Biochemist: A loop phenylalanine sits among the helices at this site on our target, a DnaD N-terminal domain-containing protein from Spiroplasma.

Its sequence is: MLNSLFNKGSINKWRFLLNHYKLINLSEEQLVLIMLIMNCSSSDKRFITPLEIATHSNFTEEKAKTMLDQLKQQGFINIKMKKSGLEMDLSPIFDKIIIIIENNQMNVERKFLYQQINNILAKPLTDDNKKTLNKYLDREISDFQLTLIINNHQNNKITFHELVKYIDAYINNKPKSLTKYNWLTD

The starting nanobody is: QVQLQESGGGLVQPGGSLRLSCAASGRLPSRFEMSWFRQAPGKEREFVATALRSGDWIFYADSVQGRFTVSRDNAKNTVYLQMNSLKPEDTAVYYCAIANALRFGSGYDYWGQGTQVTVSS

Predicted structure:
Amino acid sequence: MLNSLFNKGSINKWRFLLNHYKLINLSEEQLVLIMLIMNCSSSDKRFITPLEIATHSNFTEEKAKTMLDQLKQQGFINIKMKKSGLEMDLSPIFDKIIIIIENNQMNVERKFLYQQINNILAKPLTDDNKKTLNKYLDREISDFQLTLIINNHQNNKITFHELVKYIDAYINNKPKSLTKYNWLTD
Amino acid sequence: QVQLQESGGGLVQPGGSLRLSCAASGRLPSRFEMSWFRQAPGKEREFVATALRSGDWIFYADSVQGRFTVSRDNAKNTVYLQMNSLKPEDTAVYYCAIANALRFGSGYDYWGQGTQVTVSS
């Protein structure tokens, strides 16, 4: 979703970066340097030399060079080779931020699901229990399918082992051709 | 007028080596970058290598990484391409090109005539 909007130009990359750069621990100097690169490139992609950066800023050529080397070493920028020449790829910055934002959204949704599970358990979920549930949710069942299992046991207090048994039984009996699992192919 | 003279091309067996040079002269920009390109028969021209005027930033196409070495002599306005472990797919006309350093990524303003490199058994 977010990555698609970004690729269509629906999100202002300048504002996005300004609002989220702290998530990946960029310094204010690094932020300014990255914005200068974006400003000097009409496509966000052409290679911008330390000299060009210094011409458009208060950074010296040496400082700009040092900061670019650091960003490259930290994996925030890549230099790509195209048939037409060198390209500076800033995608790692945006990809790292997008991954963090999307993971945070997923964590909020799972907290709600854990709360529903705790309502039917004799003892609350432990951290180890949550790790086990996450393995199922990552590959085998959906949040909706787990909600159906939970709803079948609303009036009983069960153990976590009993819950896992019910999940395994669901997985072994679910329709093979029309499961939520097929939607993972988008 | 800017003039670029490539030299050092020729015929070589697979696994062999060649050293290309390109000397720039004439009314050069005050600050400029020199790069190597190549064009094989029936293909589009492609970037090969560059060494920036500062000497610290050196870039290679993936196809030549580890086999080619680019270097630059700023005093002579000359760029070199040492080509080792040559393969038949390296067969091409090799060009040097000049871009203004203040807008290097915007394109190359001047091109040499090229030197032929042929790798065949």

How do they meet?

Structural biologist: Numbering each chain sequentially, that residue is the target's Phe47, and the binder's Leu52, Trp57, Phe59 and Phe104 gather around it. The nanobody framework also meets the target around Lys83. Every structure and change in binding here comes from computation, not measurement.

Biochemist: What does serine in place of Arg53 do in the binder's CDR2?

Structural biologist: The design is predicted to bind better and becomes the baseline. Neither residue holds a steady contact with the target, and binder Asp56 stops packing against target Lys65, so the contacts don't explain the gain.

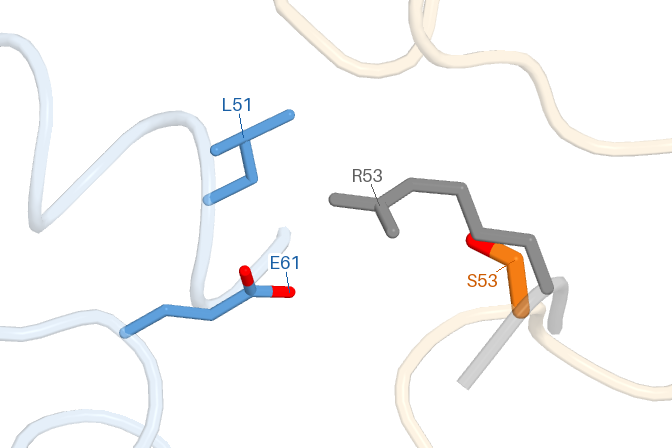
Serine (orange) in place of binder Arg53 (gray), with target Leu51 and Glu61 in blue. Here and below, any dashes link polar atoms that lie close in one sampled model; the text counts only contacts that most of the models share.

Biochemist: And leucine in place of Ala99, in CDR3?

Structural biologist: Predicted affinity increases, so this mutation is kept too. Alanine has no lasting partner, whereas leucine reaches target Glu52. The pose shifts: binder Arg31 trades a salt bridge with target Glu61 for packing and a hydrogen bond with Thr55, and binder Glu33 meets target Leu51. Binder Phe37 and Phe59 leave target Ser84 and Met81, respectively. Either the longer reach or the resettling could be responsible.

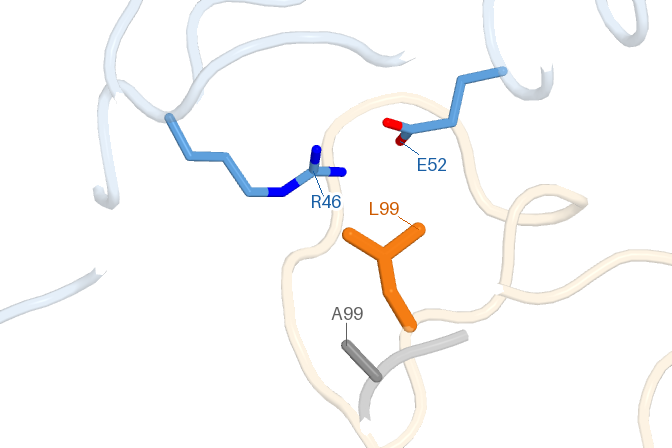
Leucine in place of Ala99, with target Arg46 and Glu52.

Biochemist: What about threonine in place of Leu102, in the same loop?

Structural biologist: Predicted binding is unchanged, and the baseline stands. A backbone hydrogen bond to target His56 gives way to glancing contact with Thr55 and His56, which suggests that bond is dispensable.

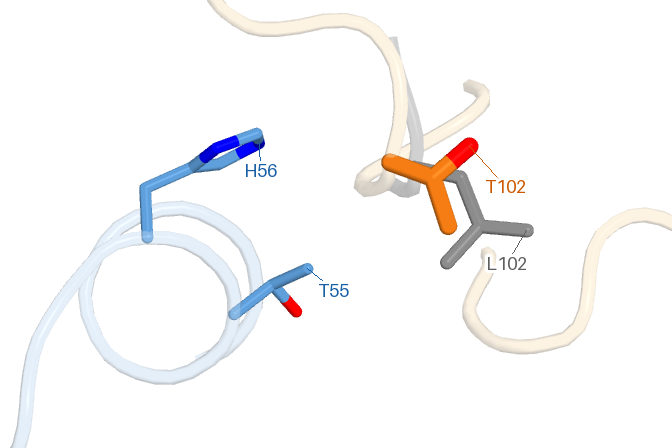
Threonine in place of Leu102, with target Thr55 and His56.

Biochemist: Suppose CDR3 takes aspartate in place of Leu99 and lysine in place of Gly107.

Structural biologist: That design is predicted to bind far worse and is dropped. Aspartate forms a salt bridge with target Lys45, but puts negative charge beside Glu52, leucine's packing partner. Position 107 goes from grazing target Arg46 to a salt bridge with Asp44. Meanwhile, binder Arg31 loses its packing against target Thr55, and binder Ala101 its backbone hydrogen bond to target His56. New salt bridges evidently guarantee nothing, though this pair can't tell us which mutation does the harm.

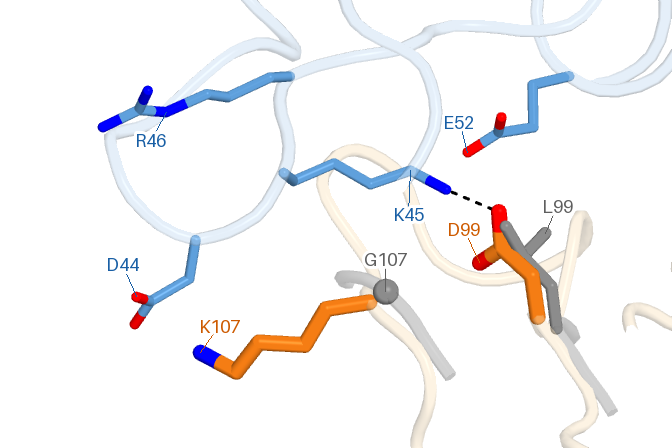
Aspartate in place of Leu99 and lysine in place of Gly107, with target Asp44, Lys45, Arg46 and Glu52.

Biochemist: How does leucine in place of Phe104 fare?

Structural biologist: It is predicted to be neutral and isn't kept. This CDR3 ring lies against target Cys40, Ile48, Glu52 and His56. Leucine retains Glu52 and His56 and adds a backbone hydrogen bond to the latter, so an aromatic ring seems optional here.

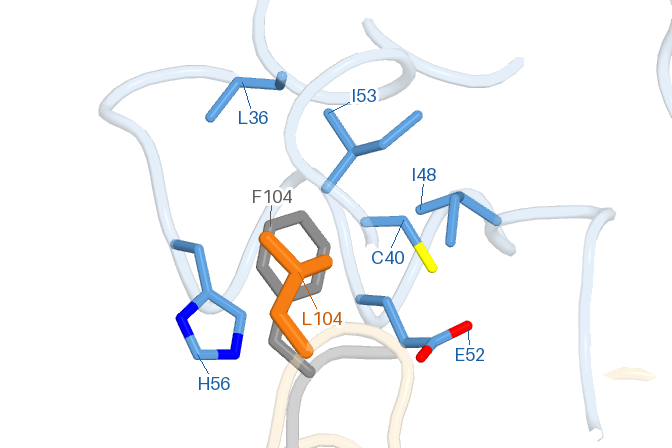
Leucine in place of Phe104, with target residues including Cys40, Ile48, Glu52 and His56.

Biochemist: And tyrosine in place of both Trp57 and Phe104?

Structural biologist: Predicted affinity stays about level, leaving the baseline as it is. In CDR2, Tyr57 loses target Ile79 but preserves tryptophan's contacts with Phe47, Pro50, Lys65, Leu68 and Asp69, including the hydrogen bond to Asp69. Tyr104 keeps target Cys40 and His56, exchanging Ile48 and Glu52 for Asn39. As an aromatic hydrogen-bond donor, tyrosine plausibly stands in for tryptophan, although the mutations could offset each other.

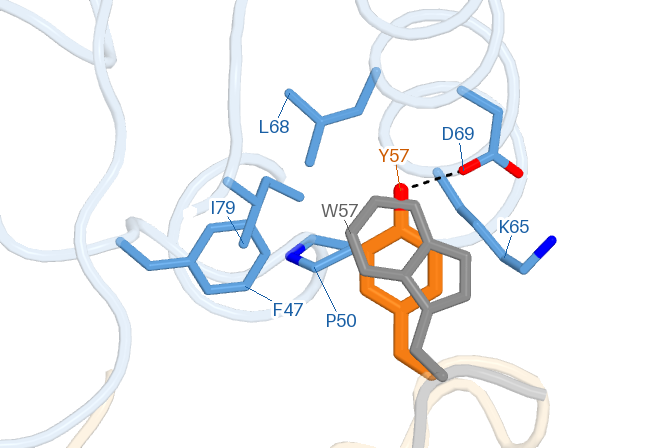
Tyrosine in place of Trp57, with target Phe47, Pro50, Lys65, Leu68, Asp69 and Ile79.

Biochemist: What happens with lysine in place of Arg103, in CDR3?

Structural biologist: Predicted binding is unchanged, so arginine stays. It only brushes target His56, and lysine only brushes Glu52 and His56. Swapping positive side chains at the fringe probably alters little.

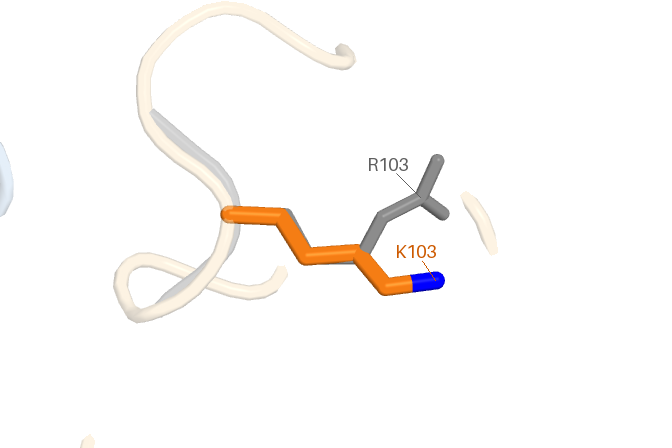
Lysine in place of Arg103, with no target residue near enough to draw.

Biochemist: What about leucine in place of Phe59, together with arginine in place of Gly105?

Structural biologist: The pair is predicted to be strongly deleterious and is discarded. In the baseline, Phe59 of CDR2 rests against target Ile79 and Leu86, while Gly105 of CDR3 makes a backbone hydrogen bond to target Glu52. The mutant can't be placed reliably, so its contacts are unknown. Losing the ring, crowding the glycine's position, or both might be to blame.

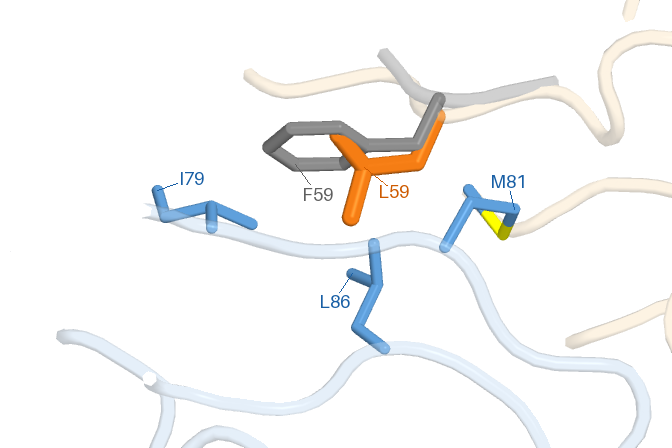
Leucine in place of Phe59, laid onto the earlier design's pose, with target Ile79, Met81 and Leu86.

Biochemist: And isoleucine in place of Leu102?

Structural biologist: It is predicted to bind about equally well, and leucine remains. Both make the backbone hydrogen bond to target His56. Considering threonine too, the side chain here seems to matter little.

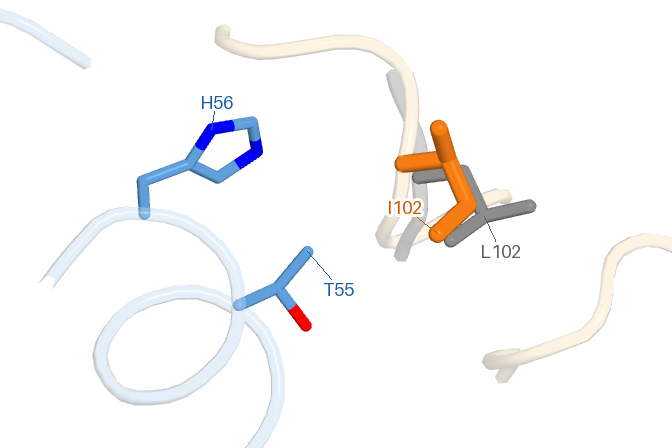
Isoleucine in place of Leu102, with target Thr55 and His56.

Biochemist: How about valine in place of Ser54, with lysine in place of Phe104?

Structural biologist: Predicted binding is improved, and both enter the baseline. In CDR2, serine only skims target Glu61 and Lys65, whereas valine packs against them and Pro50 and makes a backbone hydrogen bond to Glu61. Lys104 keeps target Cys40 and His56 but loses Ile48 and Glu52, and binder Trp57 stops packing against target Asp69. Valine may suit the proline ring and the carbon stems of those charged residues, but neither mutation can be credited alone.

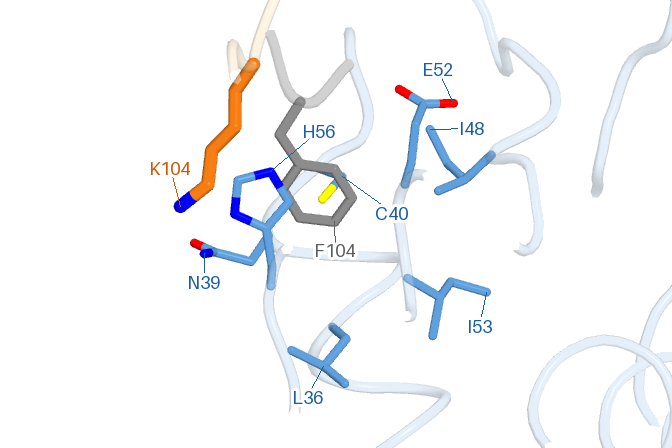
Lysine in place of Phe104, with target residues including Cys40, Ile48, Glu52 and His56.

Biochemist: What does alanine in place of Ser106 do in CDR3?

Structural biologist: The mutation is predicted to be neutral and isn't carried forward. Serine has no stable contact, while alanine makes a backbone hydrogen bond to target Lys45, and binder Gly105 gains one to target Ser42. Such bonds may merely replace bonds to water.

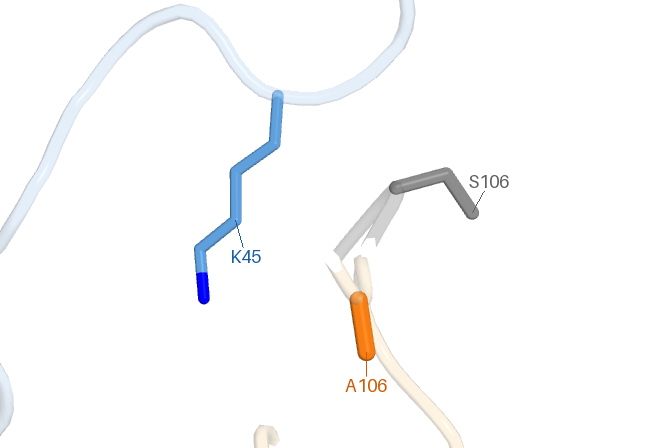
Alanine in place of Ser106, with target Lys45.

Biochemist: And glutamate in place of Trp57?

Structural biologist: Predicted affinity decreases sharply, so tryptophan stays. Its ring covers target Phe47, Pro50, Lys65 and Leu68, and no trustworthy pose emerges with glutamate. A small, charged side chain presumably can't cover this largely nonpolar patch as tryptophan or tyrosine can.

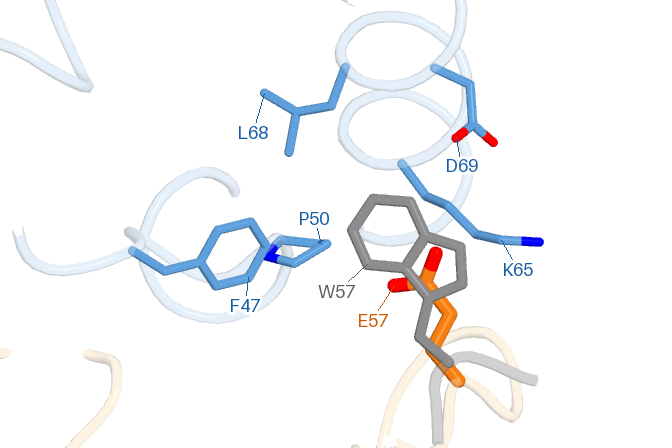
Glutamate in place of Trp57, laid onto the earlier design's pose, with target Phe47, Pro50, Lys65, Leu68 and Asp69.

Biochemist: What about lysine in place of Ser106?

Structural biologist: Predicted affinity holds steady, as does the baseline. Neither residue engages the target consistently. Binder Trp57 regains target Asp69 while binder Lys104 loses target Cys40, with no apparent net effect.

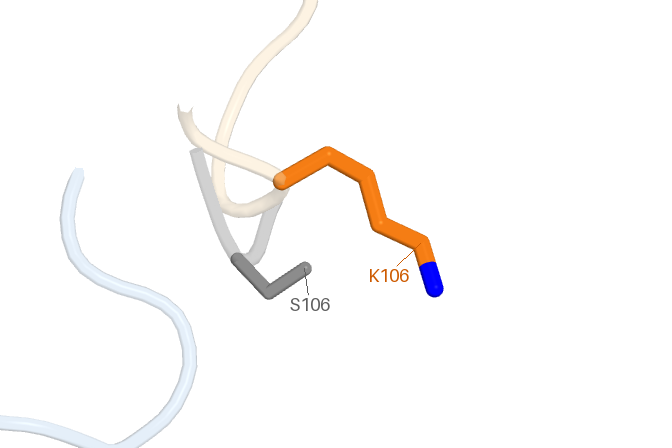
Lysine in place of Ser106, with no target residue near enough to draw.

Biochemist: How does aspartate in place of Leu99 fare by itself?

Structural biologist: Predicted binding is essentially unchanged, and leucine is retained. Packing against target Glu52 again gives way to a like-charge approach, perhaps balanced by the salt bridge to Lys45. Binder Gly105 also gains a backbone hydrogen bond to target Ser42. This points to Lys107, or the combination, in the earlier loss, though the baseline now differs.

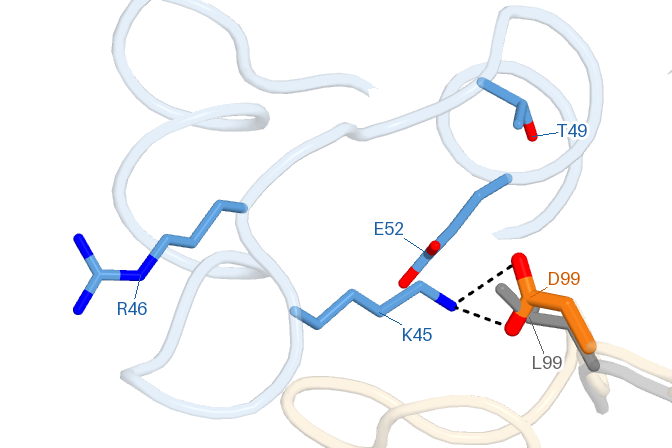
Aspartate in place of Leu99, with target Lys45, Arg46, Thr49 and Glu52.

Biochemist: And leucine in place of Phe59 by itself?

Structural biologist: Predicted binding is reduced, so phenylalanine stays. Its ring sits against target Leu86, whereas leucine meets Lys80 and Met81 with the nanobody in a different pose. The ring may help set the binder's orientation in a way that a smaller hydrophobic group doesn't.

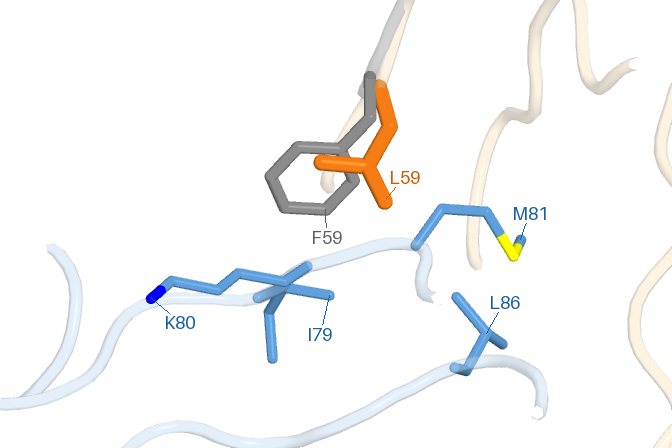
Leucine in place of Phe59, the old binder laid onto the new pose, with target Ile79, Lys80, Met81 and Leu86.

Biochemist: Which design comes out best overall?

Structural biologist: The one with serine in place of Arg53, valine in place of Ser54, leucine in place of Ala99 and lysine in place of Phe104. It is predicted to bind far better than the start, with moderate confidence in the modelled interface.

Its sequence is: QVQLQESGGGLVQPGGSLRLSCAASGRLPSRFEMSWFRQAPGKEREFVATALSVGDWIFYADSVQGRFTVSRDNAKNTVYLQMNSLKPEDTAVYYCAILNALRKGSGYDYWGQGTQVTVSS

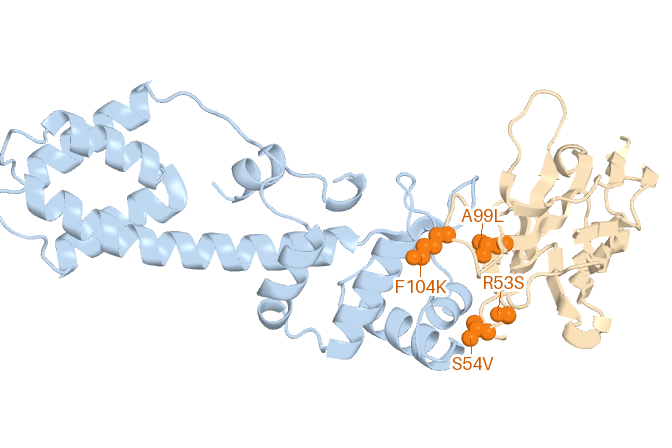
The final complex, with the target pale blue, the binder pale orange and side chains that differ from the start as orange spheres.

Biochemist: So what does this target want from a binder?

Structural biologist: The predictions favor aromatic anchors in CDR2: tryptophan, or possibly tyrosine, at 57 over target Phe47, Pro50 and Leu68, and phenylalanine at 59 against target Leu86. They prefer serine to arginine at 53, where it ultimately hydrogen-bonds to target Glu61, and favor valine at 54 paired with lysine at 104. At 99, beside target Glu52, leucine beats alanine, though aspartate does about as well as leucine.

Binder Arg31 on target Thr55, binder Asp56 on target Lys65 and the framework around target Lys83 complete the modelled grip, but their importance is untested. Binder positions 102, 103 and 106 tolerate the substitutions tried. The predictions argue against glutamate at 57, leucine at 59 with or without arginine at 105, and aspartate at 99 combined with lysine at 107.